A phenylalanine on a helical surface, with aliphatic side chains on one side and a run of acidic residues on the other, marked the site examined on this type II toxin-antitoxin system RelE/ParE family toxin from Campylobacter. The binder was a 115-residue nanobody, numbered here sequentially rather than by an antibody scheme.

Target sequence: MNIILTEYFIESLGKIVDFIAKGSEARADKFADDVFAAIQSATFMPKKHRKNEFLGDENARDIIFKGYVITFCIKENELEVLEIFKENLPSFY

Starting nanobody: QLQLVESGGGLVQAGGSMRLSCAASRNVVTYHLGWHRQAPGKQRELVAKIVITHTFYADSVKGRFTISRDNTKNTVYLQMNSLKVEDTAVYYCAAFLYGTSETYWGQGTQVTVSS

Backbone model:
């Protein structure tokens, strides 16, 4: 299954990485690695992840990761990663 | 397998500028991209790295060096300004696959800064 990263996802992740890096460059580096590890893990059973009701697409799913939401869309042989954003609720809880 | 090829090294006077290039054999959007250097008798050290869109620099090069990338050419650059003799080293392009320990290195390019 191929992973496709949208420009919007890259921009969204970049803003989060920039924010974390103001406090710790090491933590920003680790965060980026952890995000991609979560995306790769989702390629095994992509439909077991939470449906994204916001997009209204039956093939849209969410990965929940440390208070962040990573939204992806399942296509024929592709996992298209659309965005990442922080949930409104407290992180990690 | 990812191949990395550095170019642009050579001899330069102190205070001068030099631009290094690193051509990747395929798309590198999913990789940490960076430059490392190794001076004679020293361990290899990080010079600059791009993580997504955020750039990291070693303290010894901040304000003088700039890392950038051109994804359409699968190329990463290191612009080196205000060069000092202590910047003399072999410079290596590196790529680290996000979320893994998978690492690729170029063969290195020599940068020599003369006084």
């Amino acid at each position: 299954m191929n992973i496709i990263l949208t420009e919007y996802f890259i921009e969204s992740l970049g803003k989060i990485v920039d924010f974390i890096a103001k406090g710790s460059e090491a933590r920003a580096d680790k965060f980026a690695d952890d995000v991609f590890a979560a995306i790769q893990s989702a390629t095994f059973m992509p439909k077991k992840h939470r449906k994204n009701e916001f997009l209204g697409d039956e093939n849209a799913r969410d990965i929940i990761f440390k208070g962040y939401v990573i939204t992806f869309c399942i296509k024929e042989n592709e996992l298209e990663v659309l965005e990442i954003f922080k949930e409104n609720l407290p992180s990690f809880y | 397998q990812l191949q990395l090829v550095e170019s642009g090294g050579g001899l330069v006077q102190a205070g001068g500028s030099m631009r290094l290039s690193c051509a990747a054999s395929r798309n590198v959007v999913t990789y940490h991209l960076g430059w490392h250097r190794q001076a004679p008798g020293k361990q290899r050290e990080l010079v600059a790295k791009i993580v997504i869109t955020h750039t990291f620099y070693a303290d010894s090069v901040k304000g003088r060096f700039t890392i950038s990338r051109d994804n359409t050419k699968n190329t990463v650059y290191l612009q080196m300004n205000s060069l000092k003799v202590e910047d003399t080293a072999v410079y290596y392009c590196a790529a680290f696959l996000y979320g893994t320990s998978e690492t690729y290195w170029g063969q290195g390019t020599q940068v020599t800064v003369s006084s």

All structures and outcomes reflect a prediction model's view of the interface, not laboratory measurement. Each variant was built on, and compared with, the best design so far, termed the incumbent.

The first variant changed histidine 32 to isoleucine in CDR1 and tyrosine 98 to phenylalanine in CDR3. His32 had hydrogen-bonded to target Asp29 and Asp33, while Tyr98 had rested against target Ala32 and Phe36. This binder was predicted to hold the target far more loosely than the starting design. It yielded no reliable pose. Both substitutions removed polar groups near an acidic surface, a plausible cost that could not be assigned to either alone.

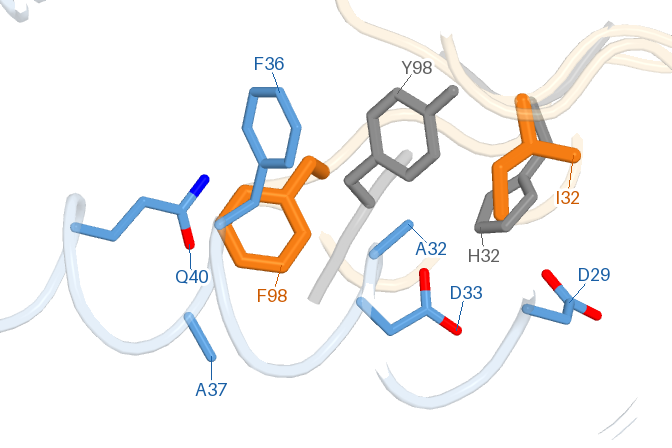
Histidine 32 to isoleucine and tyrosine 98 to phenylalanine are overlaid on the earlier pose, with old side chains in gray, new ones in orange, and target residues including Asp29, Asp33 and Phe36 in blue. In every panel, a dashed line is a polar contact in that particular model; a bond that most other predictions lack is treated as absent in the text.

The same two residues, facing the target's aspartate pair and Phe36, were next changed differently: histidine 32 to methionine and tyrosine 98 to asparagine. Predicted binding by this variant trailed that of the incumbent. Its placement was uncertain, but methionine cannot reproduce histidine's hydrogen bonds to carboxylates, which may have contributed.

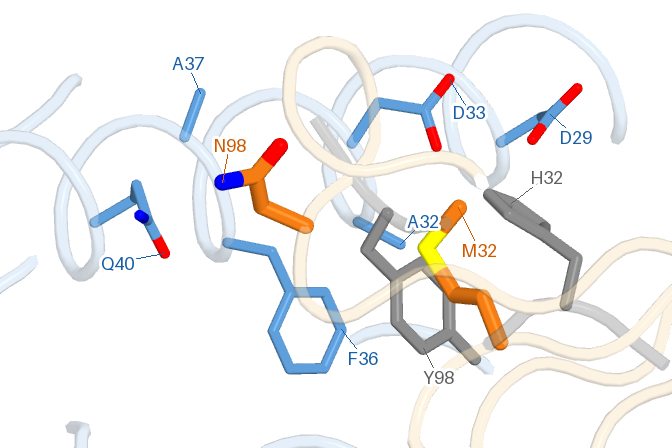
Histidine 32 to methionine and tyrosine 98 to asparagine are shown with target Asp29, Ala32, Asp33 and Phe36.

Threonine 53 to isoleucine altered a CDR2 residue that only grazed target Ile10, Gly14 and Asp18. Relative to the incumbent, computed affinity was lowered. No dependable pose emerged, and the sparse original contacts did not explain the loss. A small, hydroxyl-bearing side chain may have suited this edge of the interface better than a hydrocarbon.

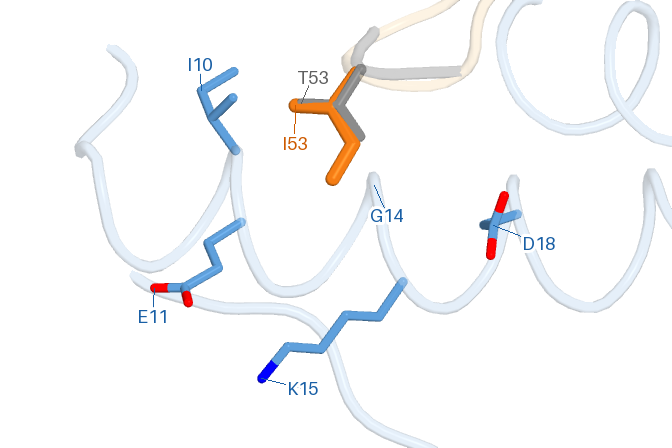
Threonine 53 to isoleucine is shown beside target Ile10, Gly14 and Asp18.

Threonine 30 to leucine was paired with isoleucine 52 to valine. Thr30, in CDR1, had scarcely reached target Leu5 and Phe36, whereas Ile52, in CDR2, had lain against target Leu13, Gly14 and Phe36. The pair was predicted to render the binder far more potent at binding the target, and this variant became the incumbent. Leu30 met Ile3 and Leu5 on the target's strand, as well as Phe36. Val52 kept target Leu13 and Gly14 but gave up Phe36, and binder Tyr98 lost contact with target Ala32. Better coverage of the hydrophobic patch by leucine was a likely reason for the gain, although neither substitution was tested alone.

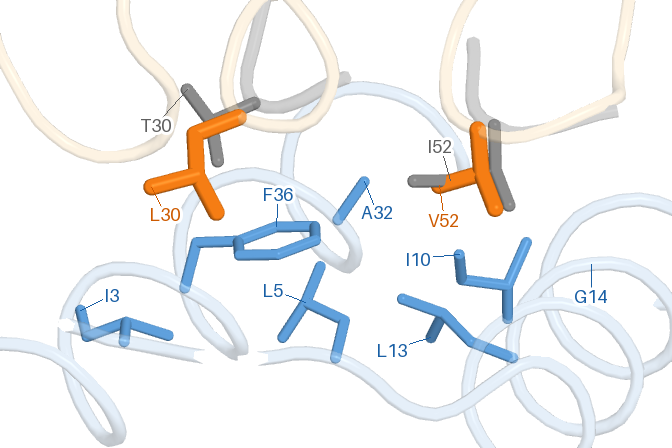
Threonine 30 to leucine and isoleucine 52 to valine are shown with target Ile3, Leu5, Leu13, Gly14 and Phe36.

Phenylalanine 56 to serine replaced a CDR2 ring that leaned on target Glu25. The model classed the substitution as strongly affinity-reducing. Ser56 hardly reached Glu25. Binder Val52 gained contacts with target Ile10 and Phe36, and binder His54 a hydrogen bond to Glu25, but Leu30 lost target Ile3 and Gly99 lost its backbone hydrogen bond to target Asp33. Serine may have been too short to support this end of the interface, allowing the binder to shift.

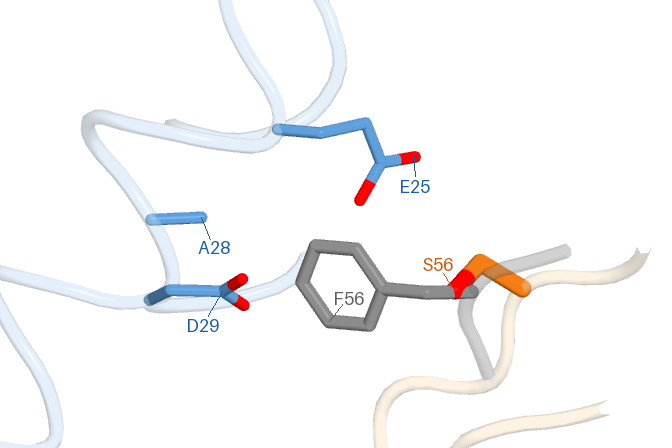
Phenylalanine 56 to serine is shown near target Glu25, Ala28 and Asp29.

Tyrosine 98 to leucine exchanged the CDR3 ring lying on target Phe36 for a branched aliphatic group. Per the model, this probably lowered affinity by a wide margin. The complex could not be placed with confidence. Hydrophobicity alone appeared insufficient at this position, perhaps because the side chain also bordered the target's acidic residues.

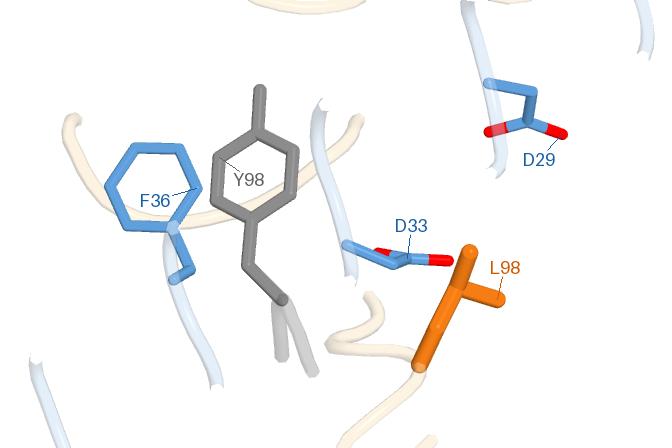
Tyrosine 98 to leucine is overlaid on the earlier pose beside target Asp29, Asp33 and Phe36.

Histidine 54 to leucine was combined with glycine 99 to lysine. His54 had contacted target Val17 and Ala21 and hydrogen-bonded to Asp18, and the Gly99 backbone had bonded to target Asp33. The resulting nanobody was predicted to bind much more loosely than the incumbent. With no trustworthy pose, the cause remained open: leucine could not keep the bond to Asp18, and lysine may have disturbed a loop shape that depended on glycine.

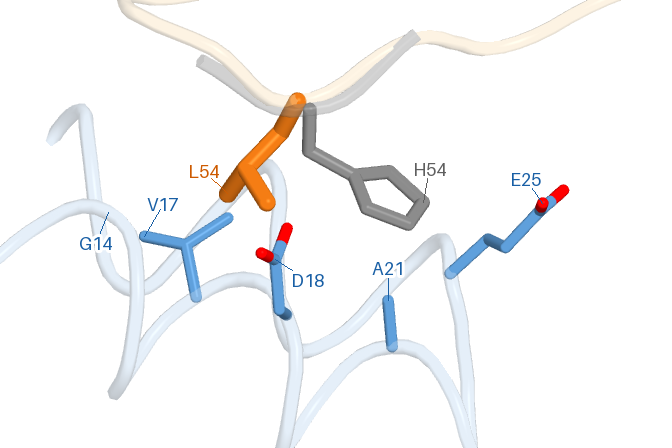
Histidine 54 to leucine is overlaid on the earlier pose with target Val17, Asp18 and Ala21.

Another variant carried valine 52 to leucine and tyrosine 98 to valine. Val52 had sat against target Leu13 and Gly14, and Tyr98 against target Phe36. Its modelled binding fell far behind that of the incumbent, and no clear docking geometry was obtained. The result was consistent with the earlier aliphatic replacement of Tyr98, though leucine's different branching at position 52 could also have fitted poorly against the helix.

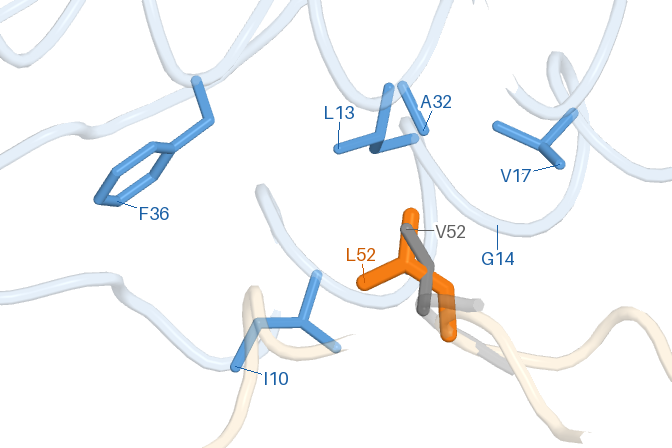
Valine 52 to leucine is shown among target Ile10, Leu13, Gly14 and Phe36.

Lysine 49 to leucine and glycine 99 to alanine altered two polar contact points, the salt bridge from Lys49 to target Asp29 and the backbone bond from Gly99 to target Asp33. Expected affinity was sharply lowered relative to the incumbent. The pose was unresolved. Removing a positive charge opposite an acidic helix offered one explanation, and restricting the flexibility of CDR3 another.

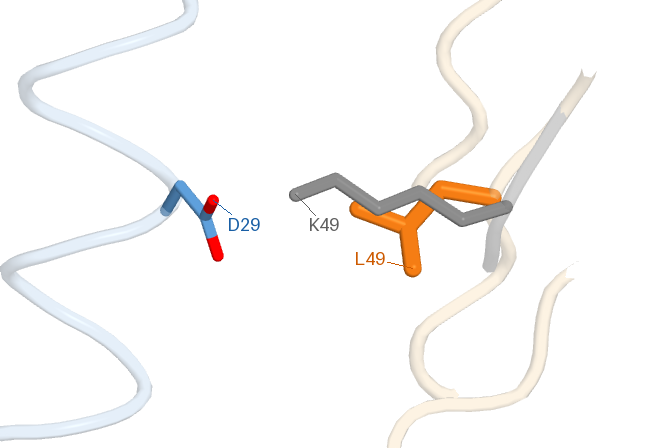
Lysine 49 to leucine is overlaid on the earlier pose opposite target Asp29.

Histidine 32 to arginine changed a residue that, in the incumbent, made only marginal contact with target Asp33. The substitution was predicted to make the nanobody a more potent binder, and it was carried forward. Arg32 formed salt bridges with target Asp29 and Asp33. Binder His54 also settled against target Asp18, and Tyr98 regained target Ala32. Arginine's length and sustained positive charge probably let it engage carboxylates that histidine no longer reached well.

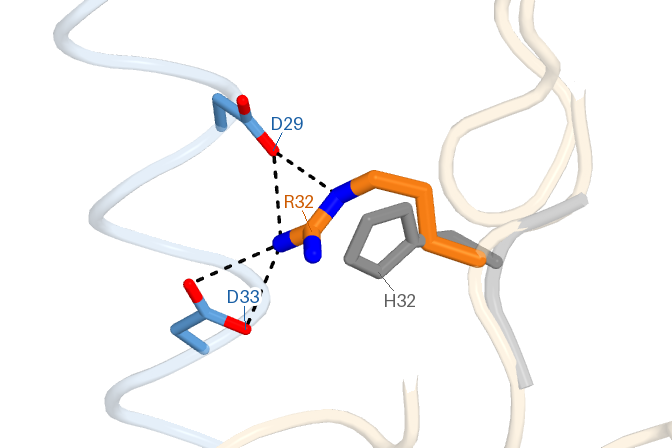
Histidine 32 to arginine is shown with target Asp29 and Asp33.

Arginine 32 to histidine was then combined with valine 51 to lysine. Arg32 had bridged the two target aspartates, and Val51, in CDR2, had abutted target Asp29. The prediction classed this pair as strongly affinity-reducing and gave no credible pose. Reverting the arginine presumably surrendered its advantage. The lysine did not compensate despite its complementary charge, possibly because it lacked room.

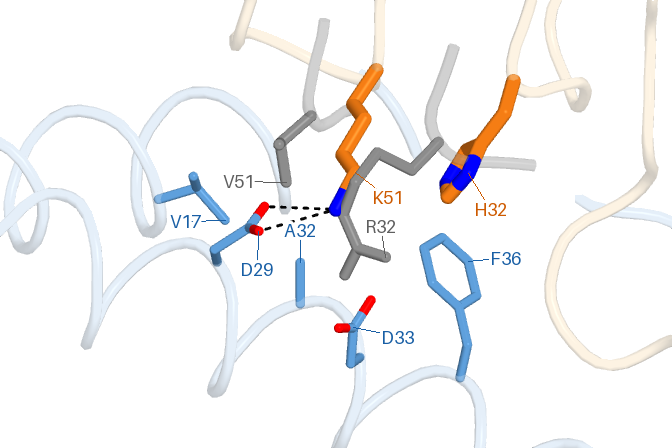
Arginine 32 to histidine and valine 51 to lysine are shown with target Val17, Asp29 and Asp33.

Phenylalanine 56 to histidine and tyrosine 98 to asparagine replaced one ring resting on target Glu25 and another on target Ala32 and Phe36. Per the model, they probably left affinity about unchanged, and the incumbent was kept. His56 stayed against Glu25 and added a hydrogen bond to it, while Asn98 lay on target Asp33. Binder Arg32 fitted more closely against both aspartates and Val52 reached target Ile10, but the packing of Leu30 on target Ile3 and of His54 on target Asp18 was lost, as was the Gly99 backbone bond. Gains and losses may have cancelled, and a ring at position 98 appeared dispensable in this setting.

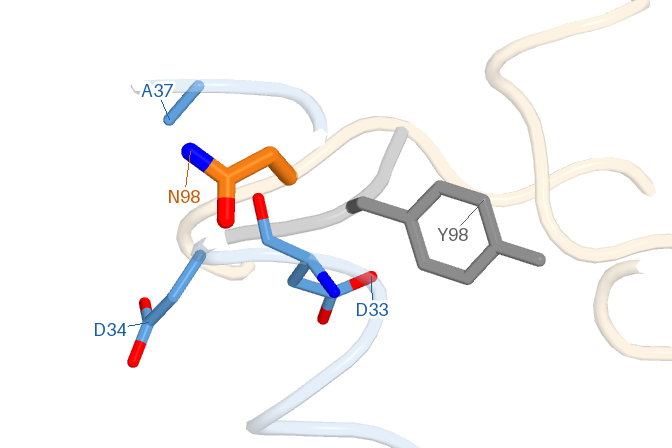
Tyrosine 98 to asparagine is shown near target Asp33, Asp34 and Ala37, with the old binder laid onto the new pose.

Arginine 32 to glutamate was tested with valine 52 to serine. The former residue had paired with target Asp29 and Asp33, and the latter had covered target Leu13 and Gly14. This binder was predicted to grip the target far more loosely than the incumbent. No reliable complex was produced. Charge repulsion at the aspartates and weaker hydrophobic contact were both plausible causes.

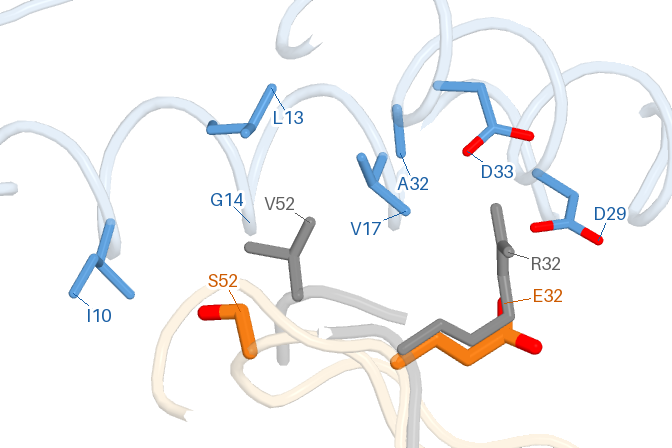
Arginine 32 to glutamate and valine 52 to serine are overlaid on the earlier pose with target Leu13, Gly14, Asp29 and Asp33.

Tyrosine 98 to lysine put a flexible cation in place of the ring on target Ala32 and Phe36. Predicted binding resembled that of the incumbent, which was retained. Lys98 ran along target Asp33 and formed a salt bridge with Asp34, but also approached the like-charged target Lys30. Binder Arg32, Val51 and Val52 gained packing on target Asp29, Val17 and Ile10, respectively, while His54 packing on target Asp18 and the Gly99 backbone bond disappeared. Unlike leucine, lysine seemed able to trade the aromatic contact for a comparable polar one.

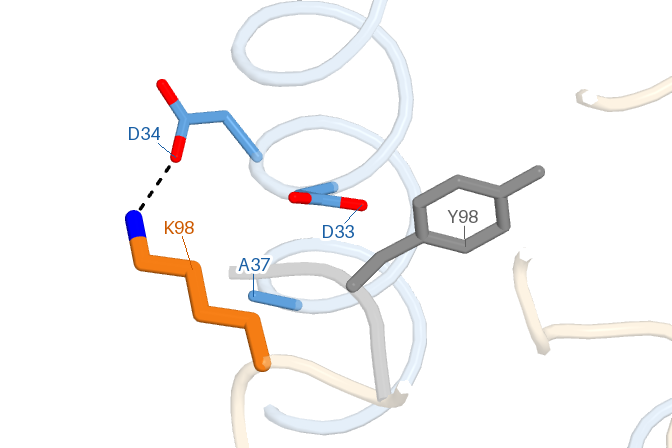
Tyrosine 98 to lysine is shown near target Asp33, Asp34 and Ala37, with the old binder laid onto the new pose.

Leucine 30 to tyrosine was paired with phenylalanine 56 to aspartate. Leu30 had touched target Ile3, Leu5 and Phe36, and Phe56 target Glu25. Computed affinity was raised, and this variant became the incumbent. Tyr30 kept Ile3 and Leu5, left Phe36, and hydrogen-bonded to the Ile3 backbone. Asp56 remained against Glu25 despite their shared charge. Binder Val29 and Val52 gained target Ile10, His54 shifted its packing from target Asp18 to Val17, and Arg32 lost its bridge to target Asp29. The new bond to the strand and the added packing may have outweighed the repulsion, but the two substitutions were not separated.

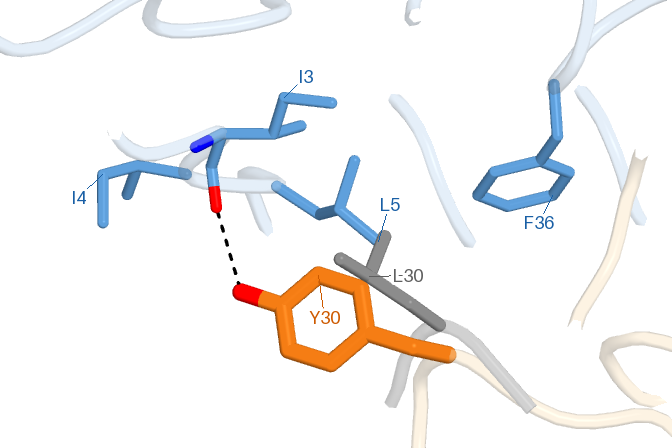
Leucine 30 to tyrosine is shown with target Ile3, Ile4, Leu5 and Phe36.

Threonine 53 to valine swapped a hydroxyl for a methyl group on a residue that lightly brushed target Ile10 and Gly14. Per the model, this probably lowered affinity substantially. Val53 pressed on Gly14, while its neighbours Val52 and His54 lost target Ile10 and Val17, respectively. Because valine is nearly the size of threonine, and isoleucine had also been unfavorable, the hydroxyl probably mattered, perhaps for loop shape or solvation.

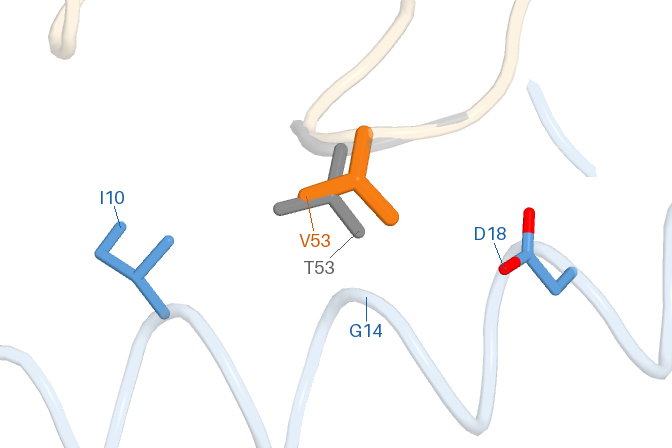
Threonine 53 to valine is shown beside target Ile10, Gly14 and Asp18.

The best design overall carried threonine 30 to tyrosine, histidine 32 to arginine, isoleucine 52 to valine and phenylalanine 56 to aspartate. Its interface was modelled with confidence, and its predicted binding far surpassed that of the starting nanobody.

Final sequence: QLQLVESGGGLVQAGGSMRLSCAASRNVVYYRLGWHRQAPGKQRELVAKIVVTHTDYADSVKGRFTISRDNTKNTVYLQMNSLKVEDTAVYYCAAFLYGTSETYWGQGTQVTVSS

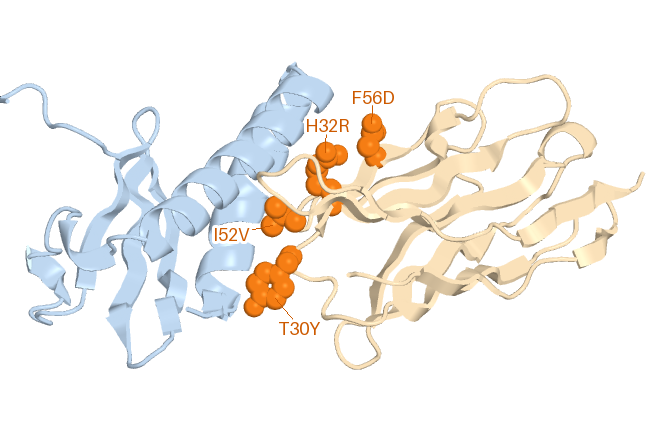
The whole final complex is shown with the target in pale blue, the binder in pale orange, and side chains that differ from the start as orange spheres.

Taken together, the predictions favored a binder that covered the target's hydrophobic patch and met its acidic helix with positive charge. On the hydrophobic side, they favored a large residue at binder position 30, leucine or tyrosine, against target Ile3 and Leu5, supported by binder Val29 and by a compact Val52 on target Ile10, Leu13 and Gly14. On the acidic side, they favored binder Arg32 opposite target Asp33. The best design also retained Lys49, bridging target Glu25 and Asp29, Val51 against Asp29, and His54, hydrogen-bonded to target Asp18 and Glu25, although these three were only ever changed alongside another substitution.

Binder position 98 accommodated either tyrosine on target Phe36 or a polar side chain turned toward the aspartates. Position 56 appeared to need enough reach to contact target Glu25, with no evidence that a negative charge helped in itself. The predictions disfavored aliphatic replacements for Thr53 or Tyr98 and serine at position 56. Less certainly, since the evidence came from paired substitutions, they also argued against hydrophobic or acidic residues at position 32, leucine or serine at position 52, and replacing Gly99.